Substitutions in a minibinder against a Mycoplasma marinum PPC domain-containing protein

Target sequence: MEYKKLNNGSIALKISIGEKIRESLTKLVADEAIKFAKIEGVGAIENVTLGFLQENGEYKTKEFKEELELLSMKGSIAGDGEIHLHVTLGKKDFSVIGGHFFEGEVIGVGEIFITILSDQSILKKQTGKDKFPTWQLK

Starting design: SKQDFYYNYVEKNSRFLKDPEIFKRLVKKVGGDEKKALRIAGKLLYEFEKEADKKYKELVDKLGEKEFRKKMKEAVEKISEKYKKKLEKYLQ

Computed backbone of the complex, before any changes:
Amino acid sequence: MEYKKLNNGSIALKISIGEKIRESLTKLVADEAIKFAKIEGVGAIENVTLGFLQENGEYKTKEFKEELELLSMKGSIAGDGEIHLHVTLGKKDFSVIGGHFFEGEVIGVGEIFITILSDQSILKKQTGKDKFPTWQLK
Amino acid sequence: SKQDFYYNYVEKNSRFLKDPEIFKRLVKKVGGDEKKALRIAGKLLYEFEKEADKKYKELVDKLGEKEFRKKMKEAVEKISEKYKKKLEKYLQ
């Protein structure tokens, strides 16, 4: 992967062919100590694993081995650098699928914007009836 | 499925690297430097997940679901203990 820090404090990230998106983002977040940010992206990917959160707090997952257009990636970086990603994907027949994004491999391009929102950490904690850790805003 | 087990079990066993109370302790140990604490925890998480993924890829196509769950559980727990020890060295 290659990335450039921009004048406004945001990051432009290019993920190379054969590289994995979440793995690349995890390394970038660690290397740059990103505390609180928004993620957006487009690209062409394959070997995608999506998830859907079940009532018991676990994910049901599905693998899509085919080539897919990454139509949107939306995510956050919060807590201790935790990456949370959802995607919409275009299939060859132009139907759309989506869900929680666990991983995918770049086959054409992976162009991702990381918008740094704060120099403060917004921590995540599972409280009350939460099924998973959520932002601690107080 | 084997994939369902893997992703959910890795998340469960790596959660301590994302625990806000442990993060507060880490920040204190590095003199209040939140960026340094993030780099430490982030590196440990990256290495954890990379090790786990390597083991997943070794096992997922070779084993049936019962044996995969058993061996993958043991592997993830061993990786988790390794990284708990690494983190404890920073917190001492």

The 92-residue starting binder met the target through three helices. Helix 1 lay against the target's strand residues T49, Y59, T61 and F102, and helix 2 touched target D80, L123 and K125. Helix 3 ran along the target helix bearing R22, E23, T26 and K27 and reached the loop holding A33 and K35. All structures, and every judgment that binding rose, fell or held, were computed rather than measured. Each step modified the incumbent, the best design so far, and was compared with it.

1. Binder residue R39, which packed against target A33, was changed: R to W at position 39. The predicted effect on binding was unfavorable. No reliable pose emerged, so it is only a guess that the rigid indole fitted this helix end less well than a flexible chain.

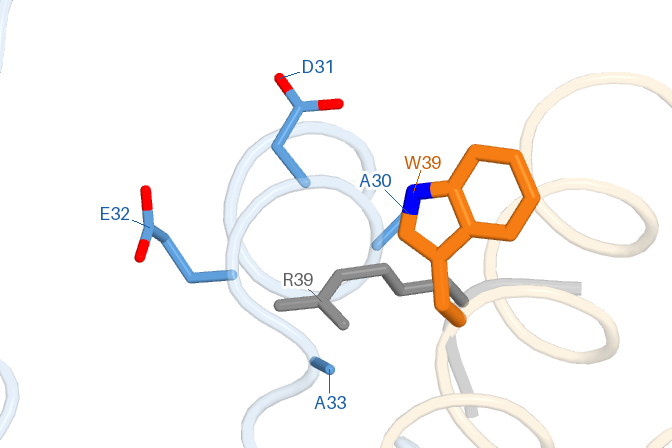
R to W at position 39 near target D31, E32 and A33, with the old side chain gray, the new one orange and target residues blue. Each close-up shows one of several predicted models, with close polar atoms joined by dashes; only those that persist from model to model count as bonds in the text.

2. Q to W at position 3 replaced a helix 1 residue that packed and hydrogen-bonded with target T49. Swapped into the incumbent, it impaired predicted binding. The binder could not be placed with confidence; bulk on this polar strand surface may have been the problem.

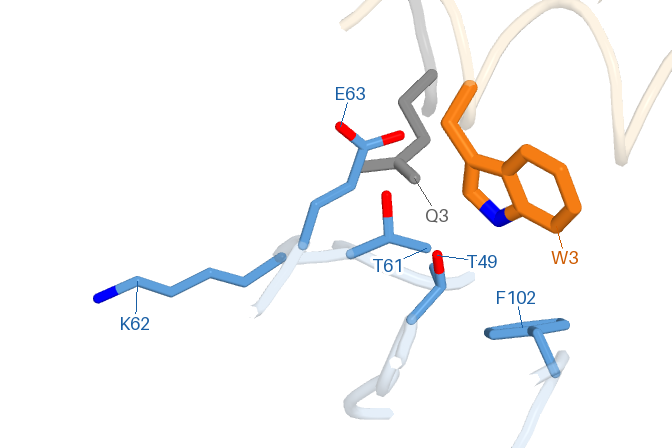
Q to W at position 3, near target T49, T61 and E63.

3. This step combined S to T at position 1, R to Y at position 39 and Y to W at position 46. Binder S1 had grazed target T61, R39 had packed on target A33, and Y46 had lain across target E23, T26 and K27. The modelled effect on binding was detrimental. The pose was uncertain, and no single substitution could be blamed.

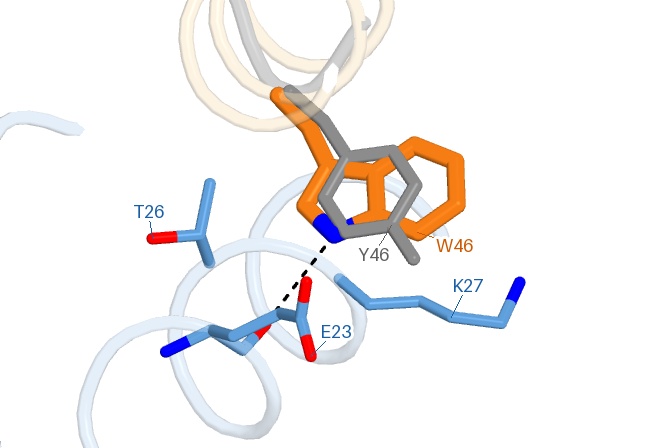
Y to W at position 46, near target E23, T26 and K27.

4. E to I at position 34 replaced the salt-bridge partner of target K35. The predicted verdict for binding was impairment. No trustworthy pose was obtained, but isoleucine cannot pair with a lysine's charge, which plausibly accounted for the decline.

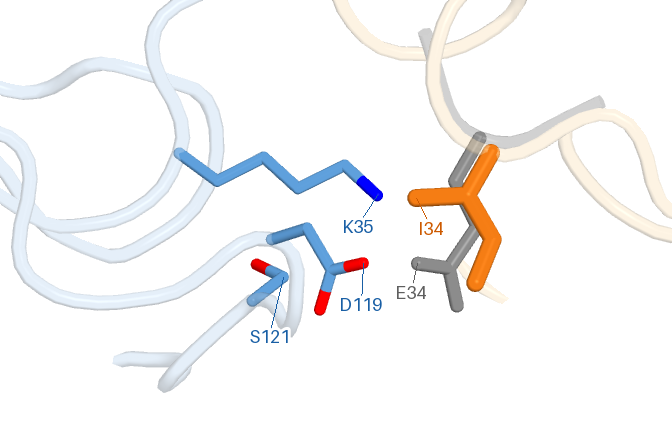
E to I at position 34, near target K35, D119 and S121.

5. E to H at position 21 came with L to F at position 38. Binder E21 had only brushed target K125, while L38 sat against target A33, K35 and D80. Carrying both, the binder was impaired in predicted binding. The ring might have crowded these target loops, but the placement was unresolved and the histidine could also have contributed.

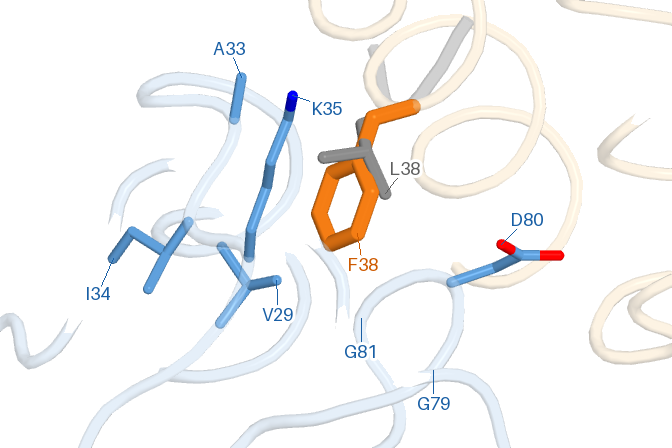
L to F at position 38, near target A33, K35 and D80.

6. L to I at position 38 revisited the helix 3 residue lying against target A33, K35 and D80. Predicted affinity was classed as improved, and this design became the incumbent. Isoleucine kept the same partners, while binder K50 lost its salt bridge to target E23. The contacts did not explain the gain, though the branched shape may have fitted better.

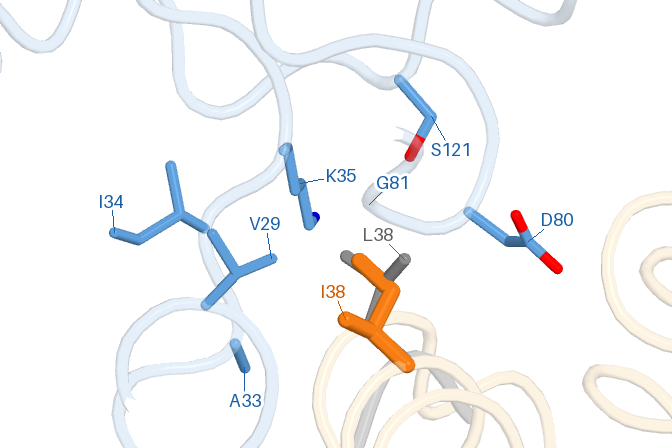
L to I at position 38, near target A33, K35 and D80.

7. E to M at position 11, K to Y at position 18 and R to K at position 39 were made together. Binder E11 had sat near like-charged target E82, K18 had packed on target E82 close to like-charged R22, and R39 had touched target A33. The computed effect on binding was strongly favorable, and all three were carried forward. M11 packed on target Y59 and F102, and Y18 on target D80, G81 and E82. K39 kept its contact and added a hydrogen bond to the target's D31 backbone. Elsewhere, binder L45 met target T26 and binder K50 regained its salt bridge. Trading charge repulsion for packing probably helped, though no substitution was isolated.

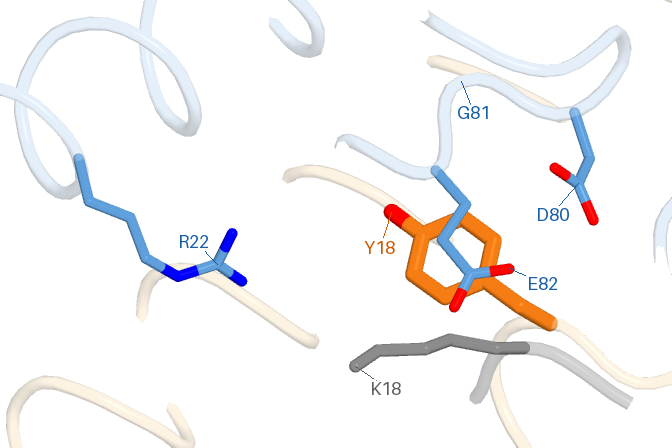
K to Y at position 18, near target R22, D80, G81 and E82.

8. This step made Y to N at position 18, Y to L at position 46 and D to K at position 53. The old residues had, respectively, covered target D80 through E82, packed on target E23, T26 and K27, and formed a salt bridge with target K20. In the incumbent, these changes sharply impaired predicted binding. N18 lost target G81, L46 lost target E23, and K53 found no stable partner. The salt bridge from binder R15 to target E82 also disappeared. Smaller side chains and a charge reversal beside a lysine could each have contributed.

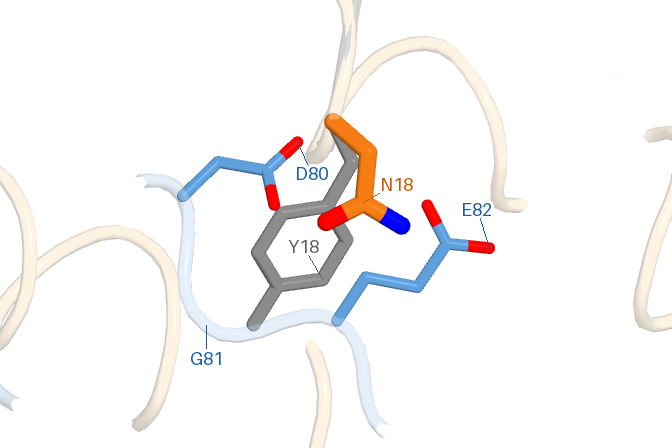
Y to N at position 18, near target D80, G81 and E82.

9. Q to S at position 3 accompanied K to Y at position 43. By now binder Q3 only skimmed target T49, T61 and E63, and K43 scarcely reached target A30. The predicted effect on binding was favorable, and the pair entered the incumbent. S3 hydrogen-bonded to target T61 and packed on E63, while Y43 packed on target A30 and D31 and hydrogen-bonded to the latter. Binder D4, Y7 and K39 gained hydrogen bonds, although K50 again lost its salt bridge. Serine may have let helix 1 settle against the strands while tyrosine filled an underused spot; their shares could not be separated.

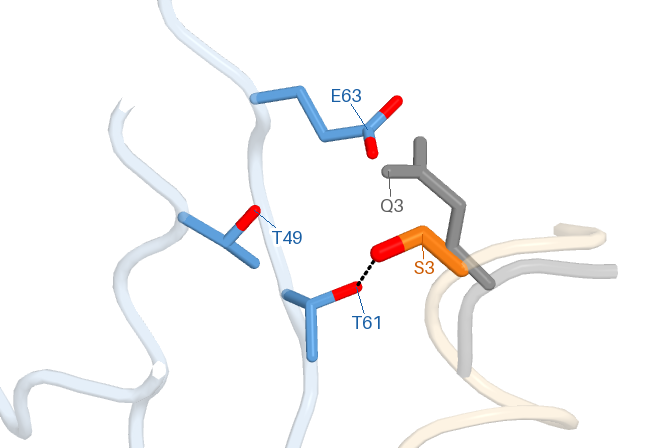
Q to S at position 3, near target T49, T61 and E63.

10. The substitutions were Y to Q at position 46, Y to W at position 56 and K to H at position 57. Binder Y46 had spanned target E23, T26 and K27, Y56 had hydrogen-bonded to target E63, and K57 had sat near like-charged target K20. With these introduced, the computed verdict was weaker binding. Q46 no longer packed on target E23, and W56 and H57 made only glancing contact. Lost packing and the missing hydroxyl apparently outweighed any relief of repulsion.

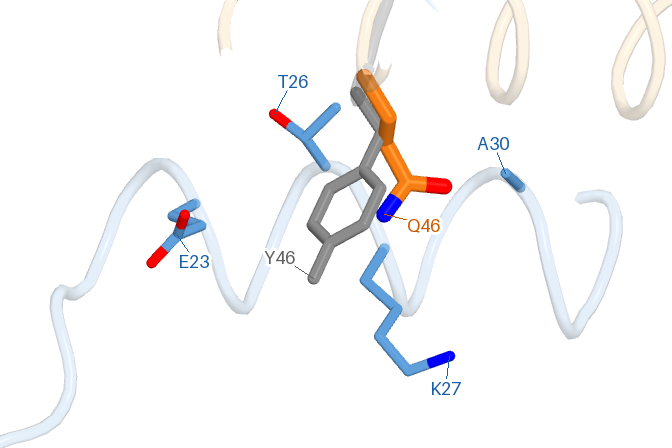
Y to Q at position 46, near target E23, T26 and K27.

11. Y to V at position 7 was paired with Y to T at position 56. Binder Y7 had packed on target T49, T61 and F102 and hydrogen-bonded to T49, while Y56 had bonded to target E63. Carrying both, the binder was greatly impaired in predicted binding. No dependable pose remained. The short replacements presumably could not reach the tyrosines' partners.

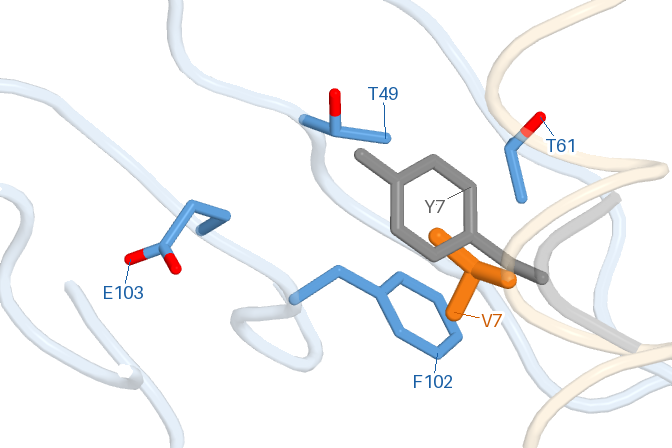
Y to V at position 7, laid onto the earlier design's pose, near target T49, T61 and F102.

12. Y to D at position 46 replaced the ring resting on target E23, T26 and K27. Modelled affinity was classed as compromised. D46 lost that packing and put a negative charge near target E23, probably a double cost. Binder K50 recovered its salt bridge and R15 bonded to the target's K124 backbone, without making up the difference.

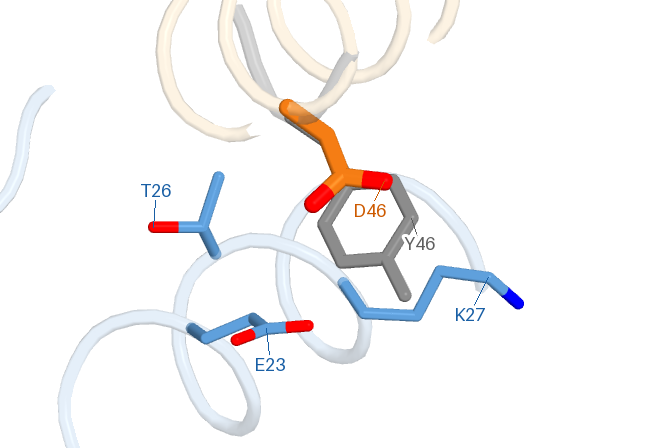
Y to D at position 46, near target E23, T26 and K27.

13. Y to F at position 18, Y to W at position 43 and L to V at position 45 came together. Binder Y18 had packed on target E82, Y43 on target A30 and D31, and L45 on target T26. The predicted effect on binding was unfavorable. F18 and V45 kept their partners, but W43 packed on target K27 and A30 and gave up the hydrogen bond to D31. Binder K39 also lost its bonds to the target backbone, so weaker anchoring at this helix end was a likely cause.

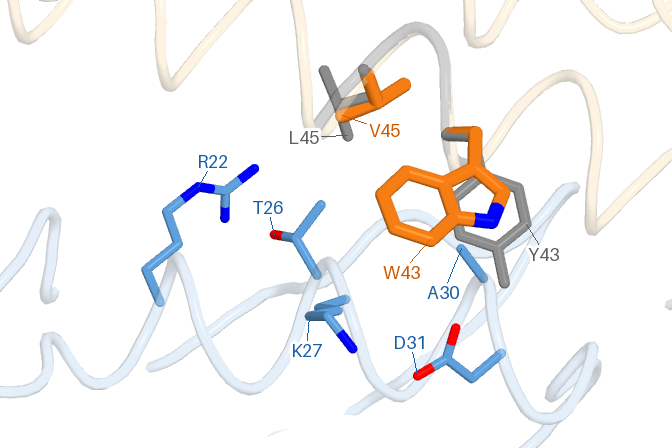
Y to W at position 43 and L to V at position 45, near target T26, K27, A30 and D31.

14. M to W at position 11 joined E to D at position 49. Binder M11 had packed on target Y59 and F102, and E49 had formed a salt bridge with target R22. Swapped in, they left predicted binding about the same, and the incumbent was kept. W11 packed on target P133 instead, and the shorter D49 held no lasting contact. Either the new packing offset the losses or those contacts mattered little.

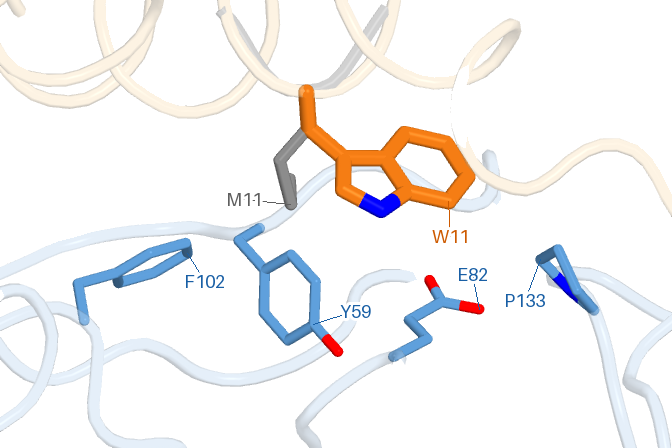
M to W at position 11, near target Y59, F102 and P133.

15. S to K at position 3 came with Y to Q at position 7. Binder S3 had hydrogen-bonded to target T61, and Y7 had bonded to target T49 while packing on T49, T61 and F102. The computed effect on binding was detrimental. K3 formed a salt bridge with target E63 but dropped the bond to T61. Q7 lost target T49, and binder Y56 lost its bond to target E63. The new charge pair seemingly could not replace these hydrogen bonds.

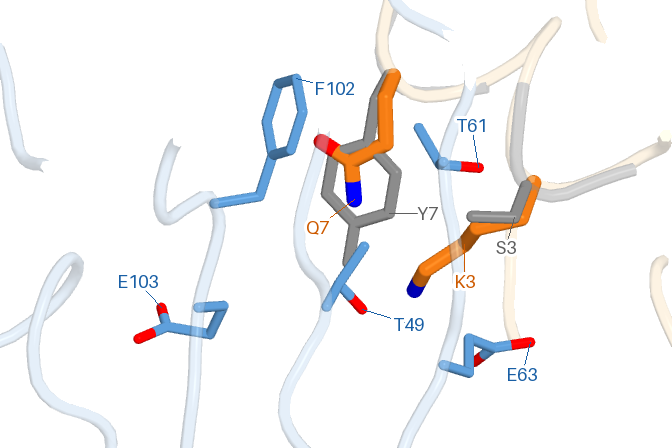
Y to Q at position 7 and S to K at position 3, near target T49, T61, E63 and F102.

16. This step made S to E at position 3, G to A at position 42 and Y to M at position 46. Binder S3 had touched target T61 and E63, G42 had lightly contacted target T26 and A30, and Y46 had covered target E23, T26 and K27. The predicted verdict for binding was severe impairment. E3 sat against like-charged target E63, A42 packed on target A30, and M46 lost target E23. Binder L45 and K50 also lost their packing. Repulsion and a looser helix 3 probably combined.

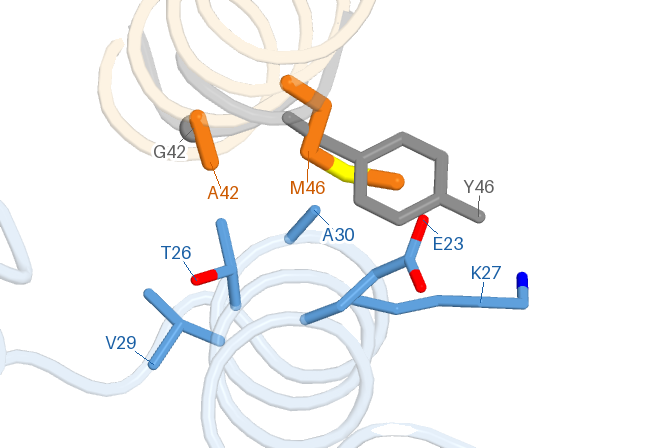
Y to M at position 46 and G to A at position 42, near target E23, T26, K27 and A30.

The best design overall came from step 9, carrying S3, M11, Y18, I38, K39 and Y43. It was predicted to bind far better than the start, with a confidently modelled interface.

Final design: SKSDFYYNYVMKNSRFLYDPEIFKRLVKKVGGDEKKAIKIAGYLLYEFEKEADKKYKELVDKLGEKEFRKKMKEAVEKISEKYKKKLEKYLQ

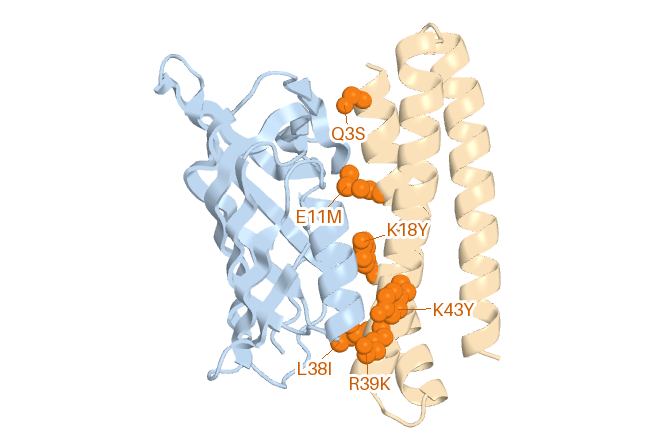
The final complex, with the target pale blue, the binder pale orange and side chains that differ from the start as orange spheres.

On the target's strands, the predictions favor a small polar residue at binder position 3 and hydrogen bonds from binder D4 and N8 to target T61 and Y59. They favor binder tyrosines at 7, over target T49 and F102, and at 56, beside target E63. Uncharged packing residues suit binder positions 11 and 18, near target E82.

Along the target's helix and loops, the predictions favor isoleucine at binder position 38, lysine at 39, and tyrosines at 43 and 46. Acidic binder residues at 34 and 53 pair with target K35 and K20, whereas the salt bridges from binder 49 and 50 appear less essential. The evidence is clearest for positions 34, 38 and 46, which were changed singly; most other preferences rest on combined substitutions or modelled contacts. The predictions argue against tryptophan at binder 3 or 39, shortening the interface tyrosines, and placing negative charge beside target E23 or E63.